# Substitutions in a minibinder against a PrcB C-terminal domain-containing protein

Target, from a Gemmatimonadota bacterium: MICGGMVLALACHRGPEPLAPVLPTERVYYDDGPAFRDSVRMVVEDSATWKRVWARATSTQPSPPPRPEVDFPSEILLVVAAGRMAPGDQIHVDSVGVKGDFFFVVVRTTVECRPLVADVYPLEIVRVRRTGKAVAFAERRDKGANCQ

Starting minibinder, 66 residues: NEEEEDDFKAATIKLPSRTFVIPKRQLLALDDEEIRRLAEEFTDDEEDFEQLVESLLRDREEFRRQ

Computed backbone of the complex, before any changes:
């Protein structure tokens, strides 16, 4: 296997492969209620889509918070939902960067191996600068401290 | 359900080394050469590259039929 487009004599051992830090992200929302029961990887590029996503993300709350403002000419949102997981499990946008003609998003799902006494459905929404490039997600799955 | 189809759909490709996901809307906007370039950037060996290209082309065709 060739690491980083260079042939090396060293073995290519991998933890997560973060992209070079190119774009900062800011969390807009995090929840693990059952609003997104299936895995989701989504890019939100306009207010109409954001209204639908927010309505769904907060649909299990009796008094949902106001929809955060987003400046879509300059920003997009990344929506990552893990689907059904166990208590303590989490999902995060770990890093975001430009690679070639593409905007790559590293998504980290961390499992804690806690007893399945209830289902959780982790969801993170982050904002990031708009690049105009097509977006793809690279998935990483880690074991948390309780799963060692 | 109809509000879930285009906004929430994505292609998920499980390779031996990692999982790749691309939203339906993003994948539908790529032509064949762009798909190959994406696969080159994402993979480090020929078998993963060929598997990713084949899977993306198949999933794009499936999305086009919906």
């Amino acid at each position: 296997m060739i690491c980083g487009g260079m042939v090396l004599a060293l073995a290519c051992h991998r933890g997560p492969e973060p992209l070079a830090p190119v774009l900062p992200t800011e969390r807009v929302y995090y929840d693990d209620g059952p609003a997104f029961r299936d895995s989701v990887r989504m890019v939100v590029e306009d207010s109409a889509t954001w209204k639908r996503v927010w309505a769904r993300a907060t649909s299990t709350q009796p008094s949902p918070p106001p929809r955060p403002e987003v400046d879509f000419p300059s920003e997009i949102l990344l929506v990552v939902a893990a689907g059904r997981m166990a208590p303590g499990d989490q999902i995060h946008v770990d890093s975001v960067g430009v690679k070639g003609d593409f905007f790559f998003v590293v998504v980290r799902t961390t499992v804690e191996c806690r007893p399945l006494v209830a289902d959780v459905y982790p969801l993170e929404i982050v904002r990031v600068r708009r690049t105009g490039k097509a977006v793809a997600f690279a998935e990483r799955r880690d074991k948390g401290a309780n799963c060692q | 359900n109809e509000e879930e189809e285009d906004d929430f759909k994505a292609a998920t490709i499980k390779l031996p080394s990692r999982t790749f996901v691309i939203p339906k809307r993003q994948l539908l906007a790529l032509d064949d050469e762009e798909i190959r370039r994406l696969a080159e950037e994402f993979t480090d060996d020929e078998e993963d590259f060929e598997q990713l290209v084949e899977s993306l082309l198949r999933d794009r065709e499936e999305f086009r039929r919906q």

All structures and outcomes described here came from computation, and none was measured in an experiment.

## The site

The binder's second strand paired with a target strand, with backbone hydrogen bonds from binder Thr19 and Val21 to target Glu139 and Phe137. Nearby, binder Phe20, Pro23 and Gln26 met target Ala136, Phe137 and Val135, respectively.

Helices flanked this pairing. The binder's first helix lay against target Phe36, Val40, Met42 and Arg52. Its third covered target Phe102, Phe104 and Ala138, a nonpolar patch bordered by Lys99 and Asp101.

Each mutant was made from, and compared with, the best design so far, called the incumbent.

## Phe8 to Met

Changing binder Phe8 to Met was predicted to strengthen binding. In the first helix, the ring had rested against target Phe36, Val40 and Met42. Methionine kept Phe36 and Val40 but exchanged Met42 for target Arg56, suggesting that a flexible nonpolar chain suited this surface better than a rigid ring. This mutant became the incumbent.

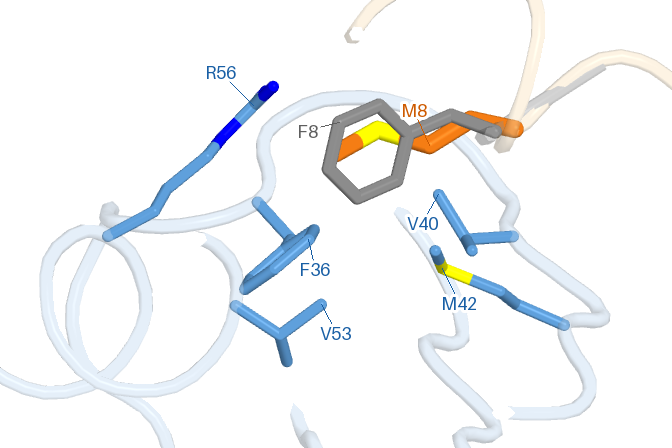
Binder Phe8 (gray) to Met (orange), with target Phe36, Val40, Met42, Val53 and Arg56 in blue. In every panel, a dashed line is a polar contact in that particular model; the text follows the consensus of the predictions, so the two can differ.

## Glu41 to Trp

Predicted affinity fell when binder Glu41, in the third helix, became Trp. Glutamate had touched target Lys99 and Phe104 and made a backbone-mediated hydrogen bond with Lys99. Tryptophan lay against target Lys99 and Gly100, losing that bond and the Phe104 contact. A new salt bridge from binder Glu4 to target Arg56 apparently did not compensate.

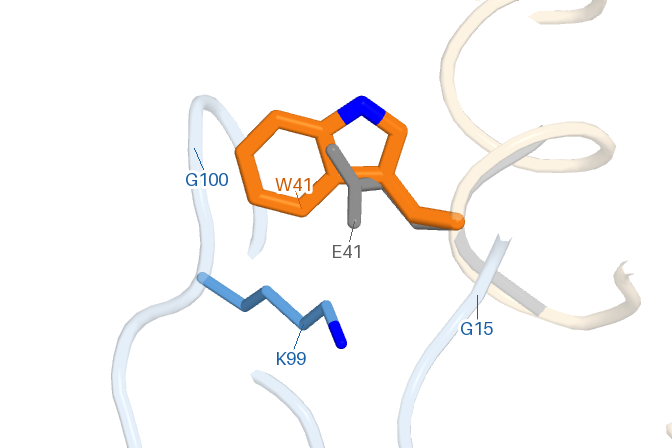
Glu41 to Trp, with target Gly15, Lys99 and Gly100 and the old binder overlaid on the new pose.

## Gln26 to Leu and Glu41 to Asn

Changing binder Gln26 to Leu and Glu41 to Asn together was predicted to be severely damaging. Gln26, in the second helix, had hydrogen-bonded to the backbone of target Val135, while Glu41 had engaged target Lys99 and Phe104. The mutant could not be placed reliably on the target, and this pair alone could not show which substitution was responsible.

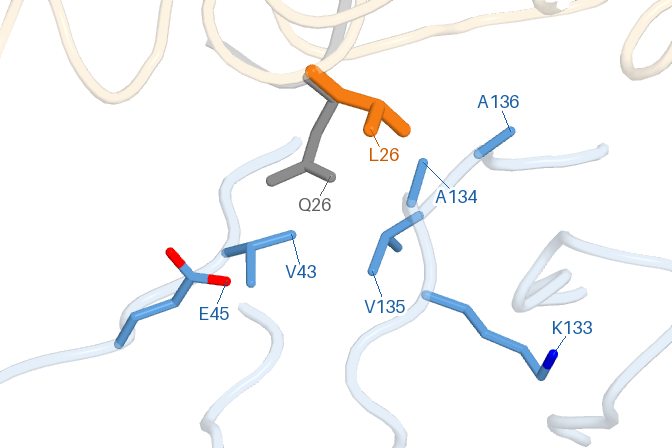
Gln26 to Leu, overlaid on the earlier pose, near target Val43, Glu45 and Val135.

## Arg25 to Ser

Binder Arg25 to Ser was predicted to be tolerated, and the incumbent stayed. This second-helix position lost its salt bridge to target Glu45, while binder Gln26 gained contact with target Val43. Either the new contact compensated or the bridge contributed little, as is common where water competes for the charges.

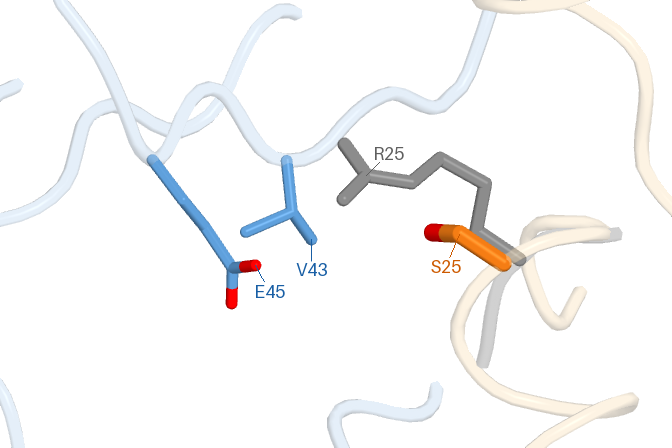
Arg25 to Ser, with target Val43 and Glu45.

## Glu41 to Asp

Shortening binder Glu41 to Asp was expected to hurt binding badly. Aspartate kept the negative charge, the hydrogen bond with target Lys99 and the contacts with target Lys99 and Phe104. The contacts therefore did not explain the loss.

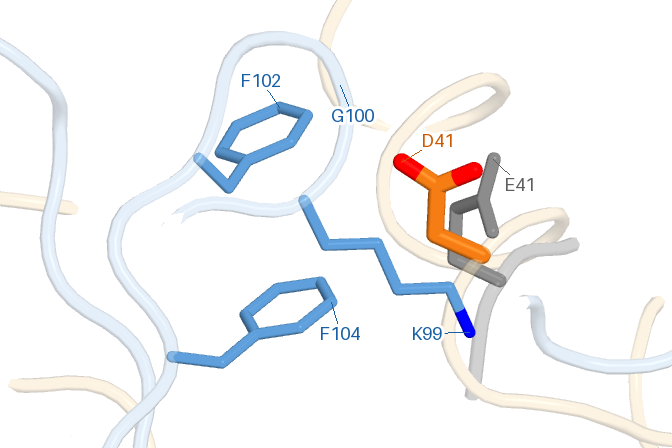
Glu41 to Asp, with target Lys99, Gly100, Phe102 and Phe104.

## Pro23 to Phe

With binder Pro23 changed to Phe, predicted affinity fell steeply. Proline, in the second strand, had sat against target Phe137, and the mutant had no dependable bound arrangement. Proline is compact and restricts the backbone, so phenylalanine may have crowded the site or loosened the local structure.

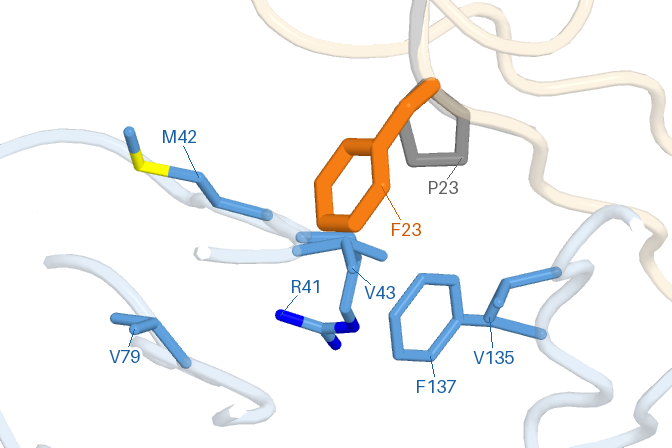
Pro23 to Phe, overlaid on the earlier pose, near target Val43, Val135 and Phe137.

## Arg37 to Tyr

Binder Arg37 to Tyr was predicted to weaken binding greatly. From the third helix, arginine had formed a salt bridge with target Asp101 and leaned on target Phe102. The mutant's placement was uncertain, but tyrosine cannot supply a positive charge, so losing that pairing was a plausible cause.

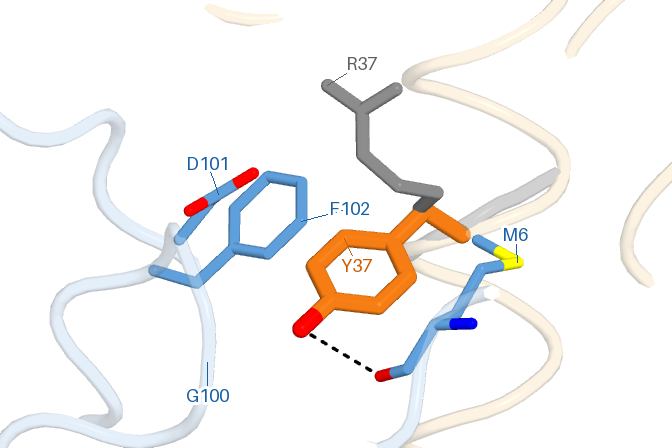
Arg37 to Tyr, with target Gly100, Asp101 and Phe102.

## Leu38 to Ser

A large drop in predicted affinity followed the substitution of binder Leu38 to Ser. Leucine, in the third helix, had spanned target Phe102 and Phe104, whereas serine reached only Phe102. Binder Phe20 shifted from target Ala136 to Phe104 and Ala138, and binder Phe42 lost target Ala138. A small polar side chain probably covered this oily patch poorly.

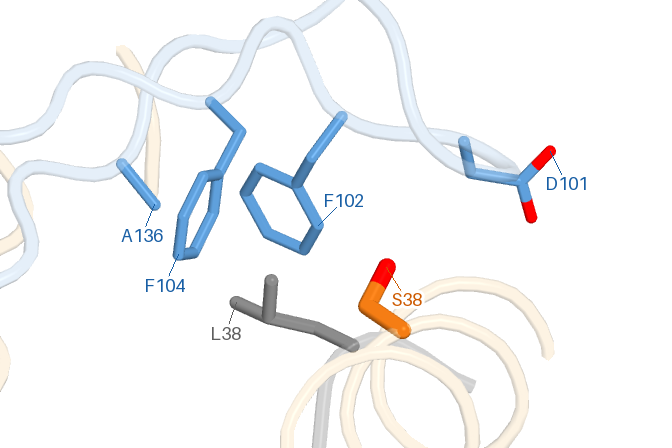
Leu38 to Ser, with target Asp101, Phe102, Phe104 and Ala136.

## Ile22 to Val

Trimming binder Ile22 to Val left predicted affinity about level, and the substitution was not kept. In the second strand, isoleucine had only grazed target Val135, and valine brushed target Val135 and Ala136. Other contacts rearranged, including loss of the hydrogen bond between binder Glu41 and target Lys99. That bond alone therefore seemed unlikely to explain the sensitivity of binder position 41.

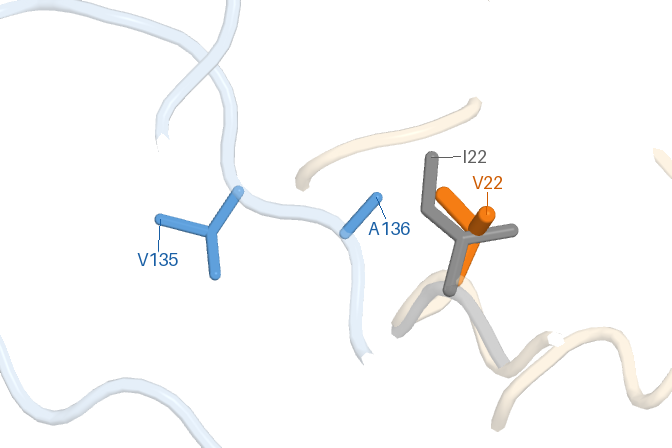
Ile22 to Val, with target Val135 and Ala136.

## Phe42 to Met

Binder Phe42 to Met was predicted to be neutral, leaving the incumbent in place. This third-helix position retained target Phe104 but gave up Ala138. Binder Phe20 moved onto both of those residues, perhaps making up for the missing ring, and binder Glu4 gained a salt bridge to target Arg56.

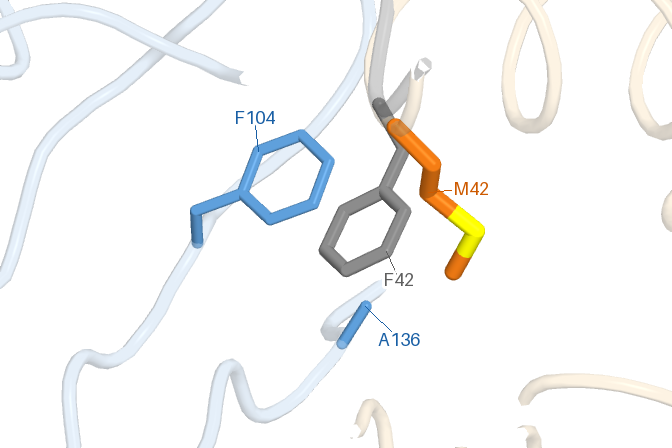
Binder Phe42 to Met, with target Phe104 and Ala136 and the old binder overlaid on the new pose.

## Gln26 to Leu

By itself, binder Gln26 to Leu was predicted to be highly damaging. No trustworthy complex emerged. Leucine is close to glutamine in size but has no amide with which to hydrogen-bond to the backbone of target Val135, the likely reason for the loss. This substitution was enough to account for the earlier result with Asn41, whose own effect remained unknown.

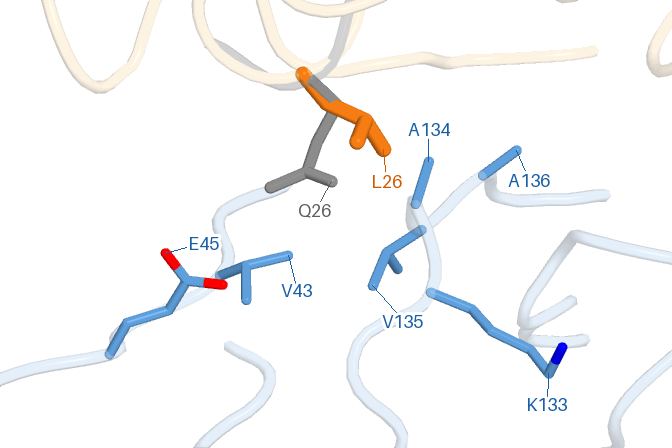
Gln26 to Leu, overlaid on the earlier pose, near target Lys133, Ala134, Val135 and Ala136.

## Gln66 to Glu

Predicted affinity rose when the binder's C-terminal Gln66 became Glu. Neither side chain stayed in touch with the target, so the contacts offered no explanation for why the added negative charge was favored. The mutant became the incumbent, carrying Met8 and Glu66.

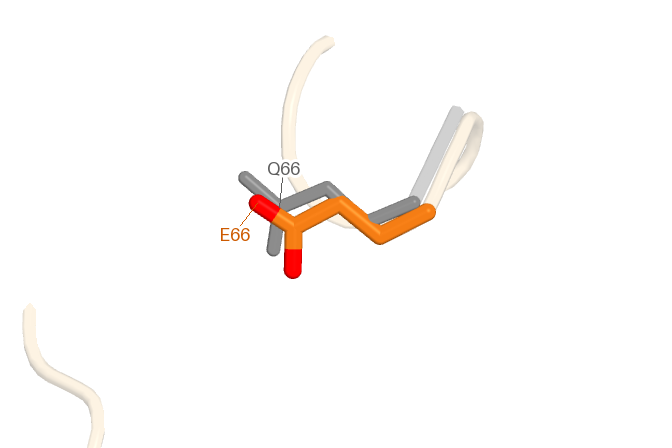
Gln66 to Glu, with no target residue near enough to be drawn.

## Asp7 to Glu

Lengthening binder Asp7 to Glu was expected neither to help nor to hurt, and Asp7 stayed. From the first helix, both acids touched target Met42 and formed a salt bridge with target Arg52, whose flexible side chain presumably accommodated either length. Elsewhere, binder Asp44 gained contact with target Pro16.

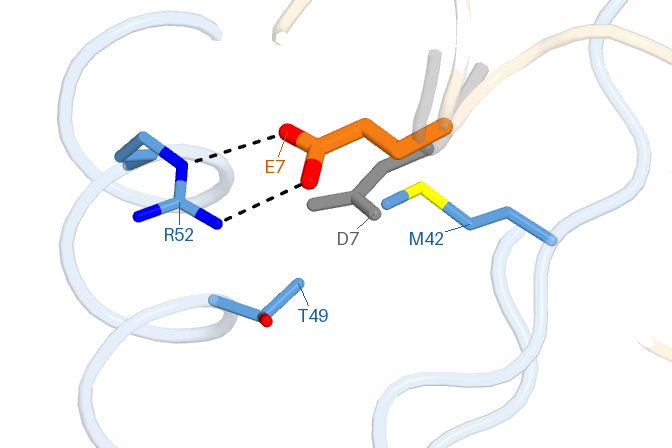
Asp7 to Glu, with target Met42, Thr49 and Arg52.

## Glu41 to Asp with Glu66 present

In the incumbent carrying Glu66, binder Glu41 to Asp was again predicted to weaken binding, though less severely. Its interactions with target Lys99 and Phe104 persisted, while target Phe102 lost contact with binder Arg37 and gained binder Leu30. The repeated loss suggested that side-chain length mattered here, although the contacts did not show why.

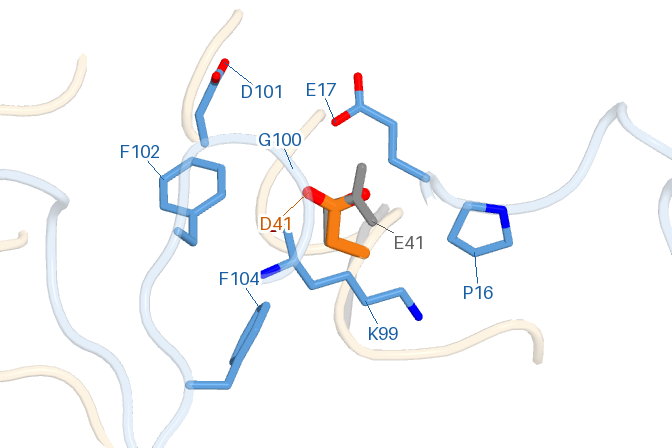
Glu41 to Asp, with target Lys99, Asp101, Phe102 and Phe104.

## Thr19 to Val

Binder Thr19 to Val was predicted to be tolerated but was not adopted. Valine preserved both the backbone hydrogen bond and the contact with target Glu139, and binder Leu30 gained target Phe102. Threonine and valine are both beta-branched and suit strands, so the hydroxyl appeared dispensable.

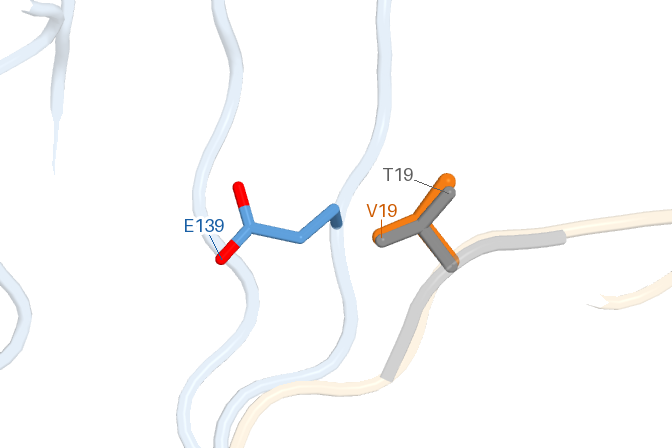
Thr19 to Val, with target Glu139.

## Ala10 to Tyr and Leu38 to Tyr

Together, binder Ala10 to Tyr and Leu38 to Tyr sharply lowered predicted affinity. Ala10, in the first strand, had scarcely reached target Arg41, while Leu38 had nestled against target Phe102 and Phe104. The mutant found no convincing position on the target. Either bulky ring might have disrupted the fit, and their effects could not be separated.

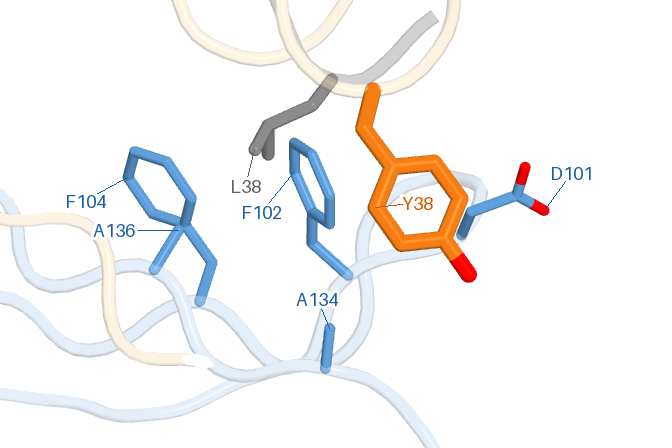
Leu38 to Tyr, with target Phe102, Phe104, Ala134 and Ala136.

## Glu34 to Thr

Changing binder Glu34 to Thr was expected to hurt binding greatly. Glutamate had only skimmed target Phe102. Threonine made fuller contact with that ring, but binder Arg37 lost its own. That exchange, or the poor fit of a beta-branched residue in the third helix, may have outweighed the added contact.

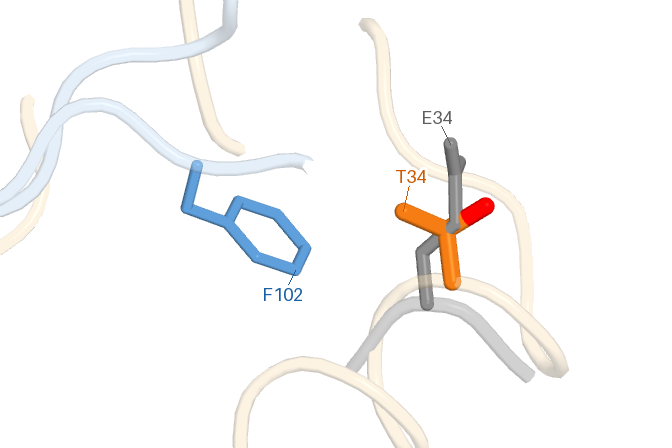
Glu34 to Thr, with target Phe102.

## Phe20 to Leu and Leu38 to Met

The combination of binder Phe20 to Leu and Leu38 to Met was predicted to be advantageous. Leu20 kept the strand's contact with target Ala136. Met38 retained target Phe102 and Phe104 and also reached Ala136. Both positions stayed nonpolar and may have fitted the patch better, but this mutant could not apportion the credit. It became the incumbent.

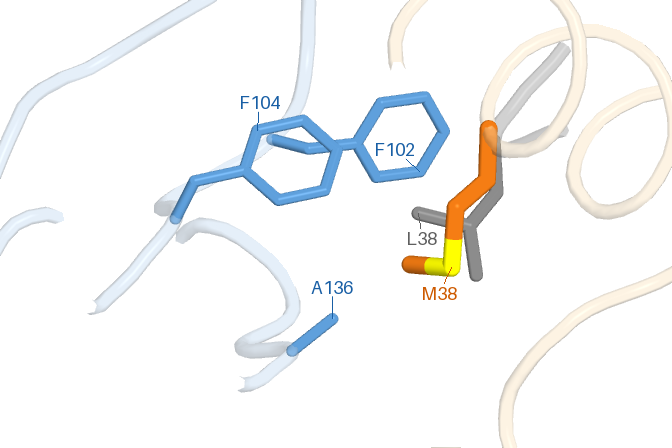
Leu38 to Met, with target Phe102, Phe104 and Ala136.

## Met38 to Leu

Returning binder Met38 to Leu left predicted affinity essentially unchanged, so the incumbent kept Met38. Leucine still covered target Phe102 and Phe104, although binder positions 20 and 38 both lost target Ala136. Binder Phe42 also lost target Phe104, and binder Leu30 gained target Phe102. Since the earlier gain survived without methionine, Leu20 was its more likely source.

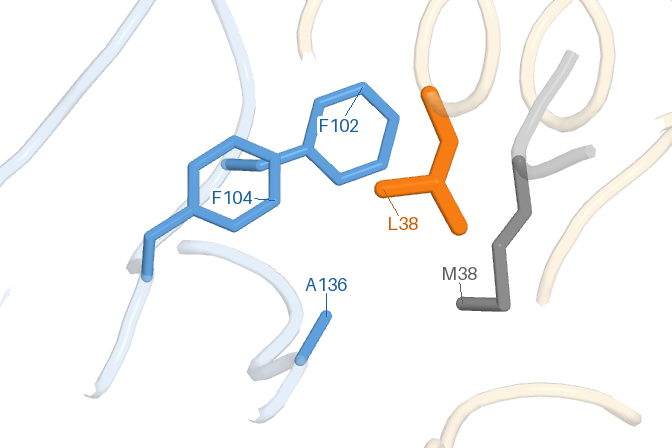
Met38 to Leu, with target Phe102, Phe104 and Ala136.

## The final design

The best design carried Phe8 to Met, Phe20 to Leu, Leu38 to Met and Gln66 to Glu. Its interface was modelled with confidence, and it was predicted to bind far better than the starting design.

Final sequence: NEEEEDDMKAATIKLPSRTLVIPKRQLLALDDEEIRRMAEEFTDDEEDFEQLVESLLRDREEFRRE

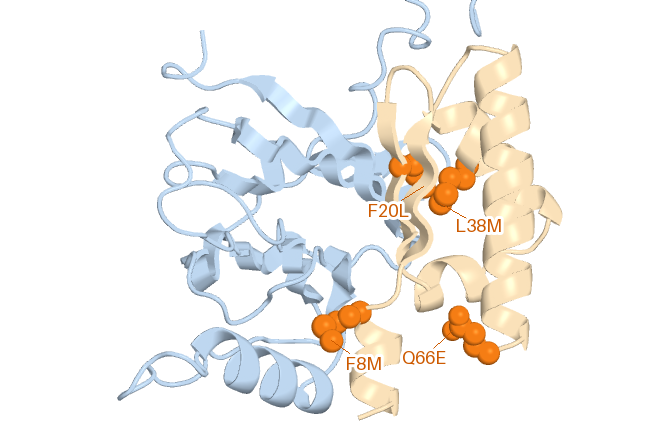
The final complex, with the target pale blue, the binder pale orange and side chains that differ from the start as orange spheres.

## What this target wants from a binder

The predictions favored a binder strand paired with target Phe137 and Glu139, followed by a compact Pro23 against target Phe137 and a Gln26 able to hydrogen-bond to the backbone of target Val135. Over target Phe102 and Phe104, they favored nonpolar binder residues: Leu or Met at 38, and Phe or Met at 42. At the edge of that patch, they favored binder Arg37 opposite target Asp101, a full-length Glu41 beside target Lys99, and retention of binder Glu34.

Nonaromatic hydrophobic side chains were preferred at binder position 8 (Met) and probably at 20 (Leu), and Glu66 was favored for no evident structural reason. Conservative substitutions at binder positions 7, 19 and 22 were predicted to be tolerated, as was Ser at 25.

The predictions argued against giving the binder Phe at 23, Leu at 26, Thr at 34, Tyr at 37, Ser at 38, Asp or Trp at 41, or Tyr at both 10 and 38. Overall, they favored covering the target's nonpolar patches with medium-sized side chains while preserving the polar residues at binder positions 26, 37 and 41.